# Substitutions in a nanobody directed at a Flavobacteriales HMA domain-containing protein

The target was an HMA domain-containing protein from a Flavobacteriales bacterium.

Target sequence: MFSRLFHKGVWIALVLCSTVPVAAQEGRHQVQAVVDGVRSPQHAHQAAVLIRQLPGVDMGRVDHNTRNLLLHLDPASPVTQAQLEQVIAPLGMSLRCYRRGPIDGTPFRHLDPRTCGQAPADR

Starting nanobody, numbered sequentially along the chain: EVQLVESGGGLVQPGGSLRLSCAASGYTFSSLALGWYRQAPGKGREFVAAILTNGATLYADSVKGRFTISRDNSKNTVYLQMNSLRAEDTAVYYCAAIRNSPNPRLYWGQGTQVTVSS

Modelled complex:
């Protein structure tokens, strides 16, 4: 029985078949925004279900208490603020203080819905 | 496993129209978000259009007003109607699907060639 030769042959073929695209090897991006119009935790969940369907998203949350939206997505994802707003508008929701950038290990800090429109940080 | 099979590609003159189809199998179709991407020679794969499980549609700016995505859940099929085609639309078009779950997983078809040329 020559399982070592079989494993080496299969291993080489699997490596060639499973090469990861360059874009998938880059650091992830995150989107943060304040969501207006969230009425309950169940309402926030409805939005999260939709935003997880957007191109390149691998995590999406909407929090009723903090009114923060958070996405993790592919750096190449074409998702825009306008597209996010289009997706959640049927739920009576809208976005403010939208920002997108690389995830770099900095501790997460939610946006303050009362002050985010005054912050110059997203120049 | 979600399997996706595209059809309807071909050669068309500028200003013409094509309709792409993508048949999905191996999963509950109504629980899939569906989309179209394209890849021109020497370029990366770019988003074209998506239709979510609730019927919401999204378009790349370059195709908005010319392309229409639709789905027919009774036929397990997503469509891309492409009107007013331009040379810049020449690409391999890929059907894509996302399972509606907390951990979304992306599936791809094999692609269909669209060539817009005099």
């Amino acid at each position: 029985m020559f399982s070592r030769l079989f494993h080496k042959g299969v291993w080489i073929a699997l490596v060639l078949c499973s090469t990861v695209p360059v874009a998938a090897q880059e650091g992830r991006h995150q989107v943060q925004a304040v969501v207006d119009g969230v009425r309950s935790p169940q309402h926030a969940h409805q939005a999260a279900v939709l935003i997880r369907q957007l191109p390149g998203v691998d995590m999406g949350r909407v929090d009723h208490n903090t009114r923060n939206l958070l996405l993790h997505l592919d750096p190449a994802s074409p998702v825009t603020q306008a597209q996010l707003e289009q997706v959640i508008a049927p739920l009576g929701m809208s976005l403010r203080c939208y920002r997108r950038g690389p995830i770099d290990g900095t501790p997460f800090r939610h946006l303050d819905p009362r002050t985010c429109g005054q912050a110059p940080a997203d120049r | 496993e979600v399997q996706l099979v595209e059809s309807g590609g071909g050669l068309v003159q500028p200003g013409g129209s094509l309709r792409l189809s993508c048949a999905a199998s191996g999963y509950t179709f109504s629980s899939l978000a569906l989309g179209w991407y394209r890849q021109a020679p020497g370029k990366g794969r770019e988003f074209v259009a998506a239709i979510l499980t609730n019927g919401a549609t999204l378009y790349a700016d370059s195709v908005k007003g010319r392309f229409t995505i639709s789905r027919d859940n009774s036929k397990n099929t997503v469509y891309l109607q492409m009107n007013s085609l331009r040379a810049e639309d020449t690409a391999v078009y890929y059907c894509a699907a996302i399972r509606n779950s907390p951990n979304p997983r992306l599936y791809w078809g094999q692609g269909t060639q669209v060539t817009v040329s005099s």

All structures and all effects on binding described here were computed rather than measured.

## Step 1. Asn100Arg

Predicted binding under Asn100Arg was severely impaired relative to the starting nanobody, the first reference. The binder's Asn100, in CDR3, had rested against Gln53 on a target helix, whereas the variant could not be placed reliably. A long cationic side chain may have been hard to accommodate so near the target's Arg52. The reference was retained.

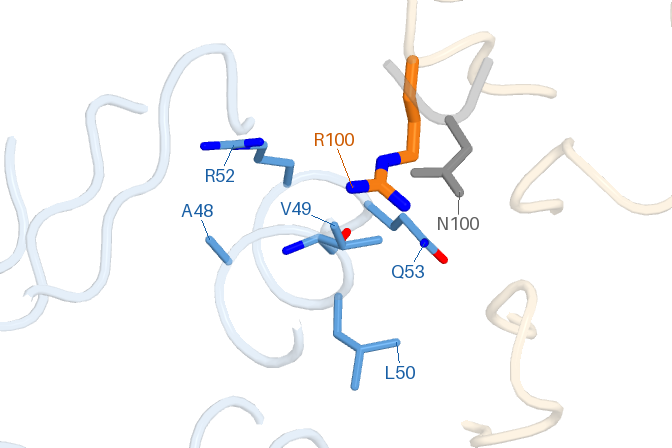
Asn100Arg laid onto the earlier pose near target Val49, Arg52 and Gln53, with the old side chain gray, the new one orange and target residues blue. Dashes in these pictures mark polar contacts in a single prediction; the text goes by what most predictions agree on, which may be fewer bonds.

## Step 2. Leu52His/Thr57Arg/Leu58Val

For Leu52His/Thr57Arg/Leu58Val, the computed effect on binding was strongly unfavorable. In the reference CDR2, Leu52 lay against target Gln53 and Val87, the Thr57 backbone hydrogen-bonded to Gln86, and Leu58 met Leu54, Gln83 and Val87. No dependable complex emerged for the variant, which was discarded. Making one leucine polar and shortening the other plausibly weakened the cover over Val87, although the three effects could not be separated.

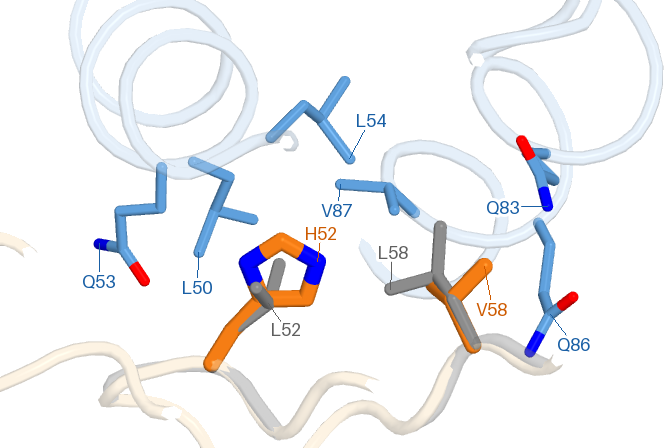
Leu52His and Leu58Val laid onto the earlier pose, with target Gln53, Leu54, Gln83 and Val87.

## Step 3. Asn100Tyr

Asn100Tyr rendered the binder far less potent in the prediction. As with arginine, the contact with target Gln53 gave way to an uncertain binding mode. Since a neutral ring fared as poorly as a cation, bulk was a likelier common cause than charge. Asn100 stayed.

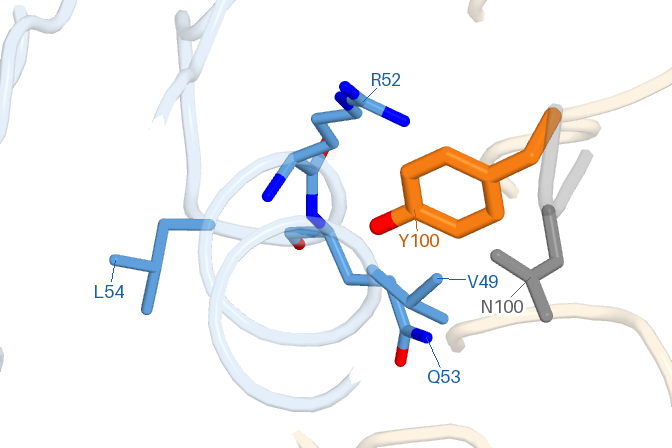
Asn100Tyr laid onto the earlier pose beside target Val49, Arg52 and Gln53.

## Step 4. Ala56Ile

With Ala56Ile, predicted binding went up. Ala56, in CDR2, had made no persistent contact, but isoleucine reached Gln86, Val87 and Pro90 on a target helix. The added nonpolar contact apparently outweighed the loss of the contact between binder Leu58 and target Leu54. This variant became the reference.

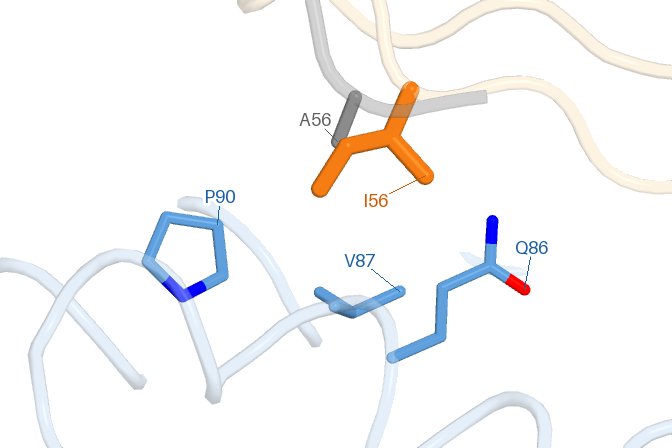
Ala56Ile with target Gln86, Val87 and Pro90.

## Step 5. Ile56Asn/Arg99Thr/Pro104Ala

Taken together, Ile56Asn/Arg99Thr/Pro104Ala appeared to disfavor modelled binding strongly. Asn56 exchanged the packing of isoleucine for a hydrogen bond to the target's Gln86 backbone. In CDR3, Ala104 lost the contacts that proline had made with target Arg52 and Asp58, while position 99 engaged the target with neither side chain. The binder also shifted on the target. The new hydrogen bond seemingly could not offset the combined losses, and the set was dropped.

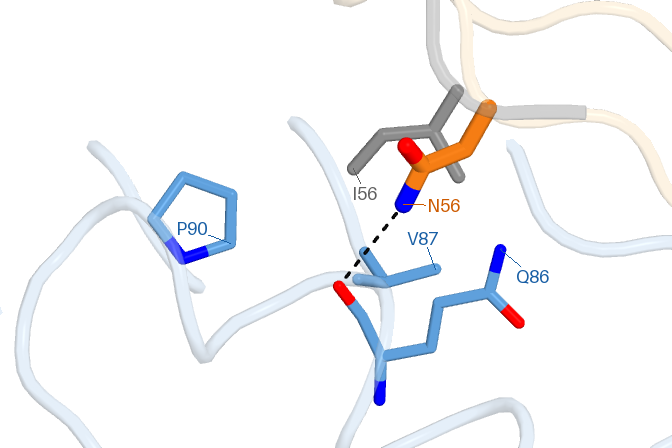
Ile56Asn with target Gln86, Val87 and Pro90.

## Step 6. Ile98Trp

Binding under Ile98Trp was predicted to be impaired. Ile98, in CDR3, had leaned on target Gln53. Tryptophan kept that contact, hydrogen-bonded to the Gln53 backbone and extended to Pro55. These additions did not explain the decline, and the reference was unchanged.

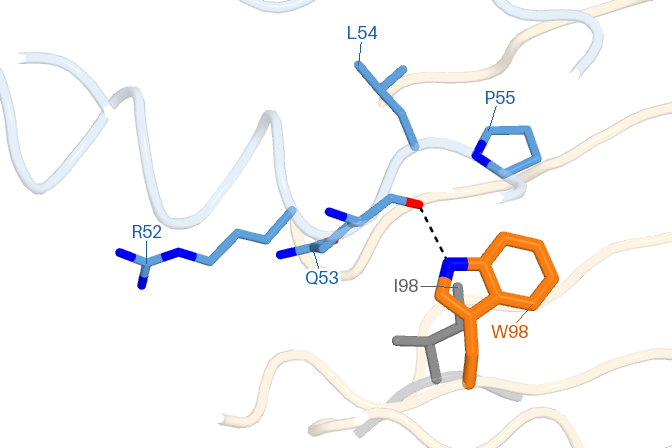
Ile98Trp with target Gln53, Leu54 and Pro55.

## Step 7. Ala33Ile

For Ala33Ile, the estimated effect on binding was highly unfavorable. The methyl group of Ala33, in CDR1, had sat against target Gln53, and with isoleucine the complex could no longer be modelled with confidence. Binder residues 52, 53 and 98 also surrounded this glutamine, probably leaving little room for a larger side chain. Alanine was kept.

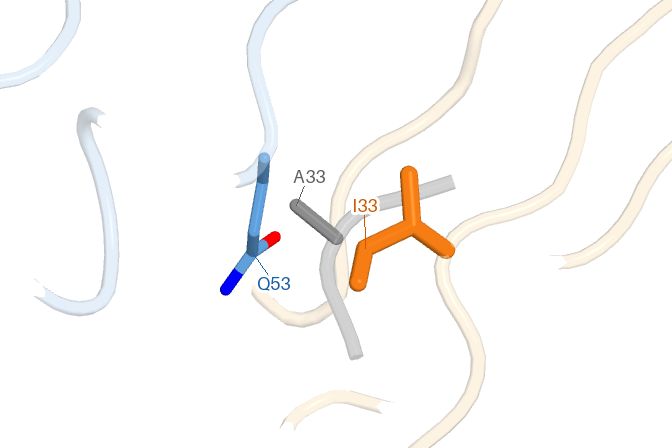
Ala33Ile next to target Gln53.

## Step 8. Leu58Thr

Leu58Thr made the binder less potent by the computed estimate. Leucine had lain across target Gln83 and Val87, whereas the shorter threonine only hydrogen-bonded to Gln83. A polar bond that water could equally supply was probably poor compensation for uncovering the valine. The substitution was not adopted.

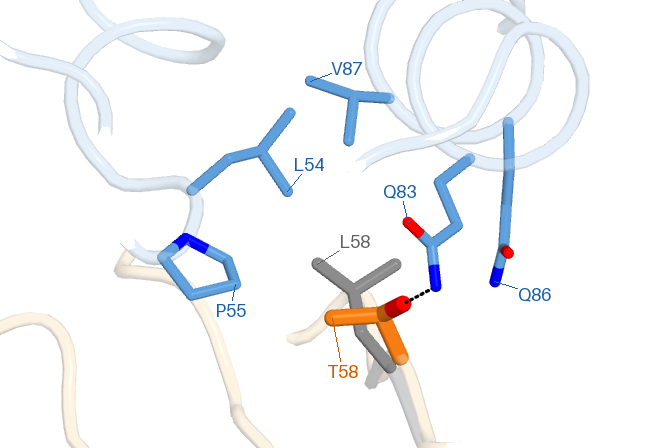
Leu58Thr with target Gln83, Gln86 and Val87.

## Step 9. Ala50Val

With Ala50Val, expected binding rose. Ala50, at the start of CDR2, had no stable target contact, and valine merely grazed Gln53. So faint a contact hardly accounted for the gain, though valine may have filled space beneath neighboring binder side chains. The new reference carried Val50 and Ile56.

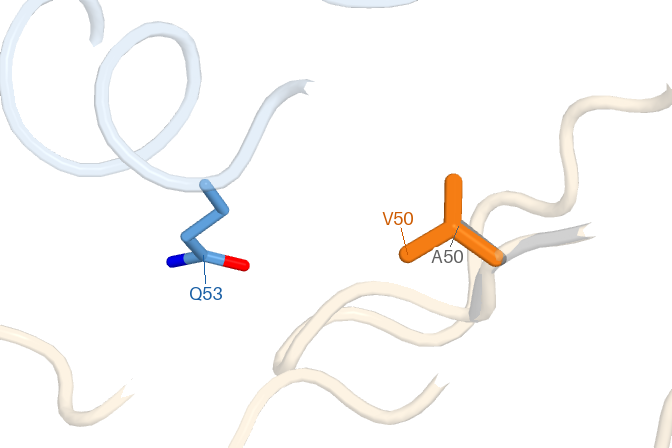
Ala50Val near target Gln53, with the old binder laid onto the new pose.

## Step 10. Asn54Thr/Ile98Phe/Pro102Val

As a group, Asn54Thr/Ile98Phe/Pro102Val appeared to disfavor predicted binding markedly. Thr54 in CDR2 and Phe98 preserved their predecessors' contacts with target Leu50 and Gln53, respectively, while Val102 in CDR3 lost proline's light touch on Arg52. Elsewhere, binder Leu58 parted from target Val87, and binder Pro104 from target Arg52. These indirect losses suggested a disturbed fit, attributable to no single substitution. The reference stood.

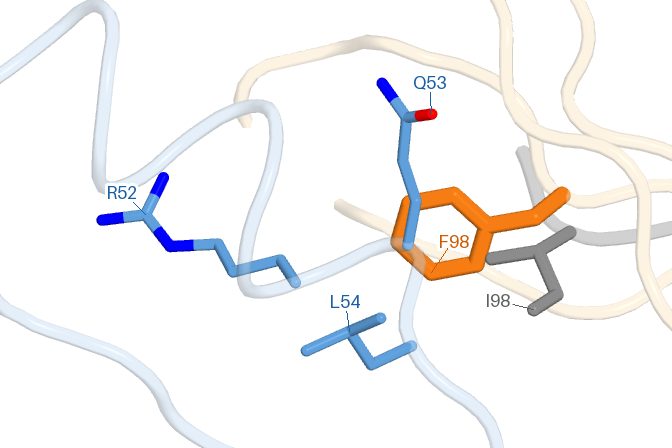
Ile98Phe with target Arg52, Gln53 and Leu54.

## Step 11. Leu58Thr

Under Leu58Thr, now in the Val50 background, computed binding was greatly impaired. Leucine had spanned target Gln83, Gln86 and Val87, but threonine touched only Gln83, this time without a hydrogen bond. The repeated loss of Val87 supported the inference that this position needed leucine's nonpolar reach, and Leu58 remained.

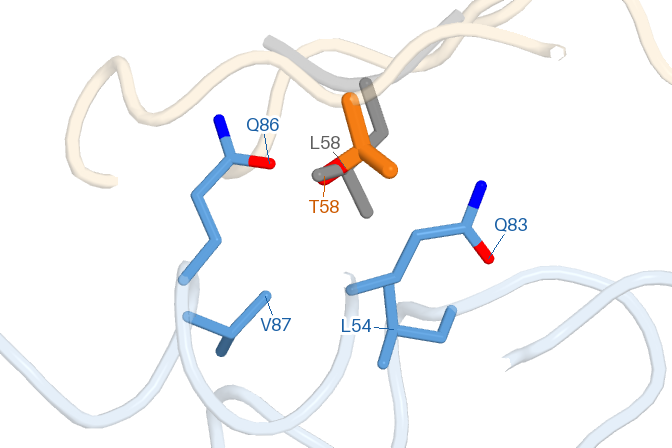
Leu58Thr with target Leu54, Gln83, Gln86 and Val87.

## Step 12. Ala33Met/Pro102Glu/Asn103Tyr

For Ala33Met/Pro102Glu/Asn103Tyr, the predicted effect on binding was sharply unfavorable. Met33 still met target Gln53. Glu102 lay more firmly against target Arg52 than proline had, though without a salt bridge, and Tyr103 reached target Met59 from a previously unengaged CDR3 position. The contacts offered no explanation, but crowding at position 33 would agree with step 7. None of the three was kept.

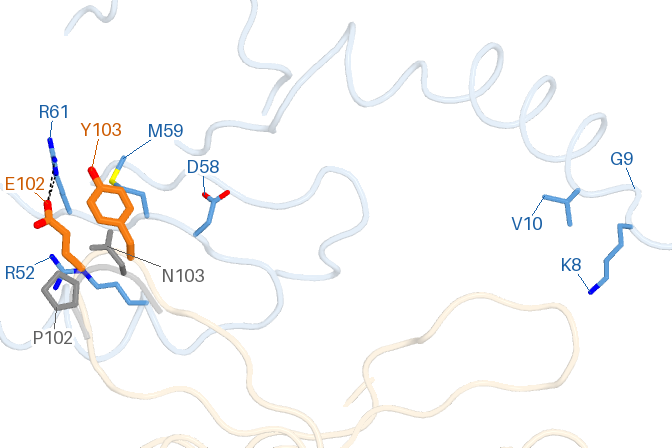
Asn103Tyr and Pro102Glu with target Arg52, Asp58, Met59 and Arg61.

## Step 13. Thr53Pro/Leu58Gln/Asn100Thr

Thr53Pro/Leu58Gln/Asn100Thr left the binder much less potent in the model, and no trustworthy pose was found. Thr53, in CDR2, had hydrogen-bonded to target Gln53 through both backbone and side chain, yet proline has neither an amide hydrogen nor a hydroxyl. Gln58 put a polar group where leucine had covered target Val87, and Thr100 replaced an asparagine that had brushed target Val49 and Gln53. Any of these could have contributed, and the set was rejected.

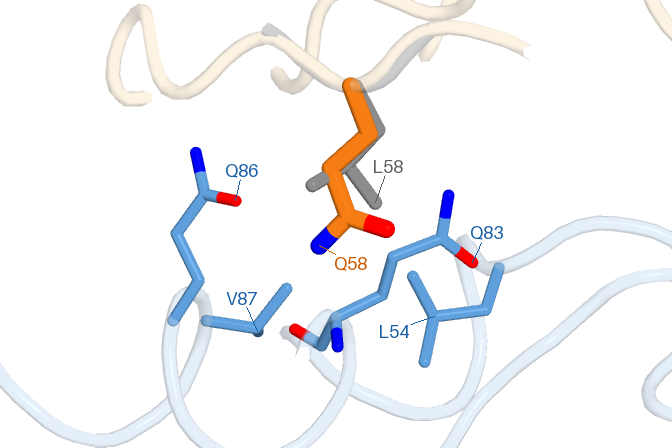
Leu58Gln laid onto the earlier pose, with target Gln83, Gln86 and Val87.

## Step 14. Ile98Trp/Pro102Asp/Leu106Arg

With Ile98Trp/Pro102Asp/Leu106Arg, predicted binding increased. Trp98 again supplemented the target Gln53 contact with a hydrogen bond to that residue's backbone and contact with Pro55. Asp102 traded proline's glancing contact with target Arg52 for a salt bridge to Arg61. Arg106, replacing an unengaged CDR3 leucine, hydrogen-bonded to the target's Val57 backbone.

Binder Asn103 also formed a main-chain hydrogen bond with Asp58 on a target strand. Binder Val50 and Asn100 settled against target Pro55 and Val49, respectively, while binder Pro104 left Arg52. CDR3 thus seemed better anchored along the strand and the loop preceding it. Because Trp98 alone had been unfavorable in step 6, the gain probably depended on its partners or on Val50. All three substitutions entered the reference.

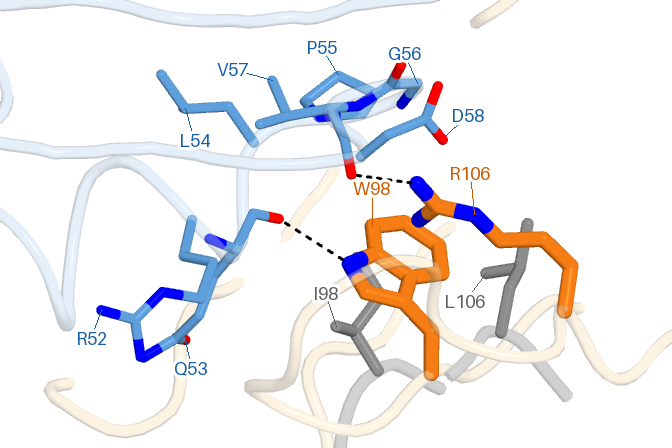
Ile98Trp and Leu106Arg with target Gln53, Pro55, Val57 and Asp58.

## Step 15. Arg106Ser

Taken on its own, Arg106Ser appeared to disfavor computed binding heavily. Serine lost the hydrogen bond to the target's Val57 backbone, and the binder moved on the target. The salt bridge from binder Asp102 to Arg61 and the bond from binder Asn103 to Asp58 also disappeared. Arginine's long hydrogen-bond donor therefore seemed to hold the wider CDR3 arrangement in place, and it was retained.

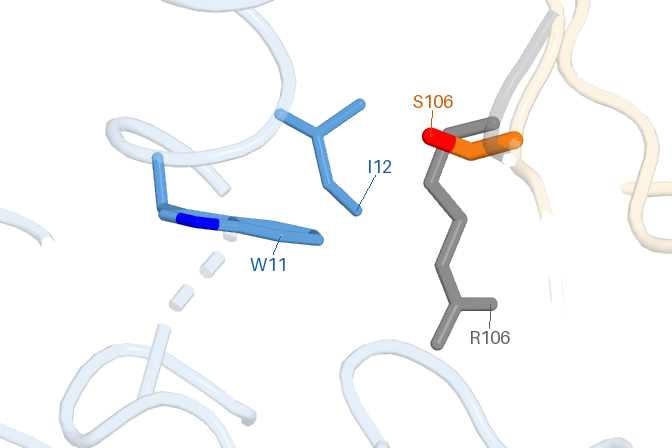
Arg106Ser with target Trp11 and Ile12, the old binder laid onto the new pose.

## The resulting design

The best design was that of step 14, Ala50Val/Ala56Ile/Ile98Trp/Pro102Asp/Leu106Arg. It was predicted to bind far better than the starting nanobody, with a confidently modelled interface.

Final sequence: EVQLVESGGGLVQPGGSLRLSCAASGYTFSSLALGWYRQAPGKGREFVAVILTNGITLYADSVKGRFTISRDNSKNTVYLQMNSLRAEDTAVYYCAAWRNSDNPRRYWGQGTQVTVSS

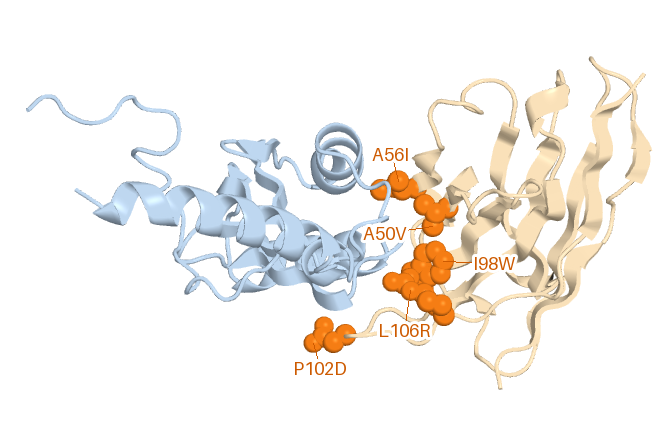
The whole final complex, with the target pale blue, the binder pale orange and the side chains that differ from the start as orange spheres.

## What the predictions favored

Around target Gln53, the predictions favored a close fit: a small binder residue at 33, Thr53 as a hydrogen-bonding partner, and a compact Asn100, which finally bonded to the target's Val49 backbone. Target Val87 was best served by large aliphatic side chains, namely binder Leu52, Ile56 and Leu58, with the Thr57 backbone bonded to neighboring target Gln86. Target Pro55 was covered by the nonpolar binder residues Phe47, Val50 and Trp98, the tryptophan being favored only in combination.

Along the target's Val57 to Arg61 segment, the favored CDR3 was polar, with a long donor at 106, a backbone bond from 103 and an acidic Asp102 facing Arg61. The changes to avoid were added bulk at binder positions 33 and 100, a short polar residue at 58, and truncation of Arg106. Polar replacements at 52 and 56 and proline at 53 were also suspect, although they were tested only alongside other substitutions.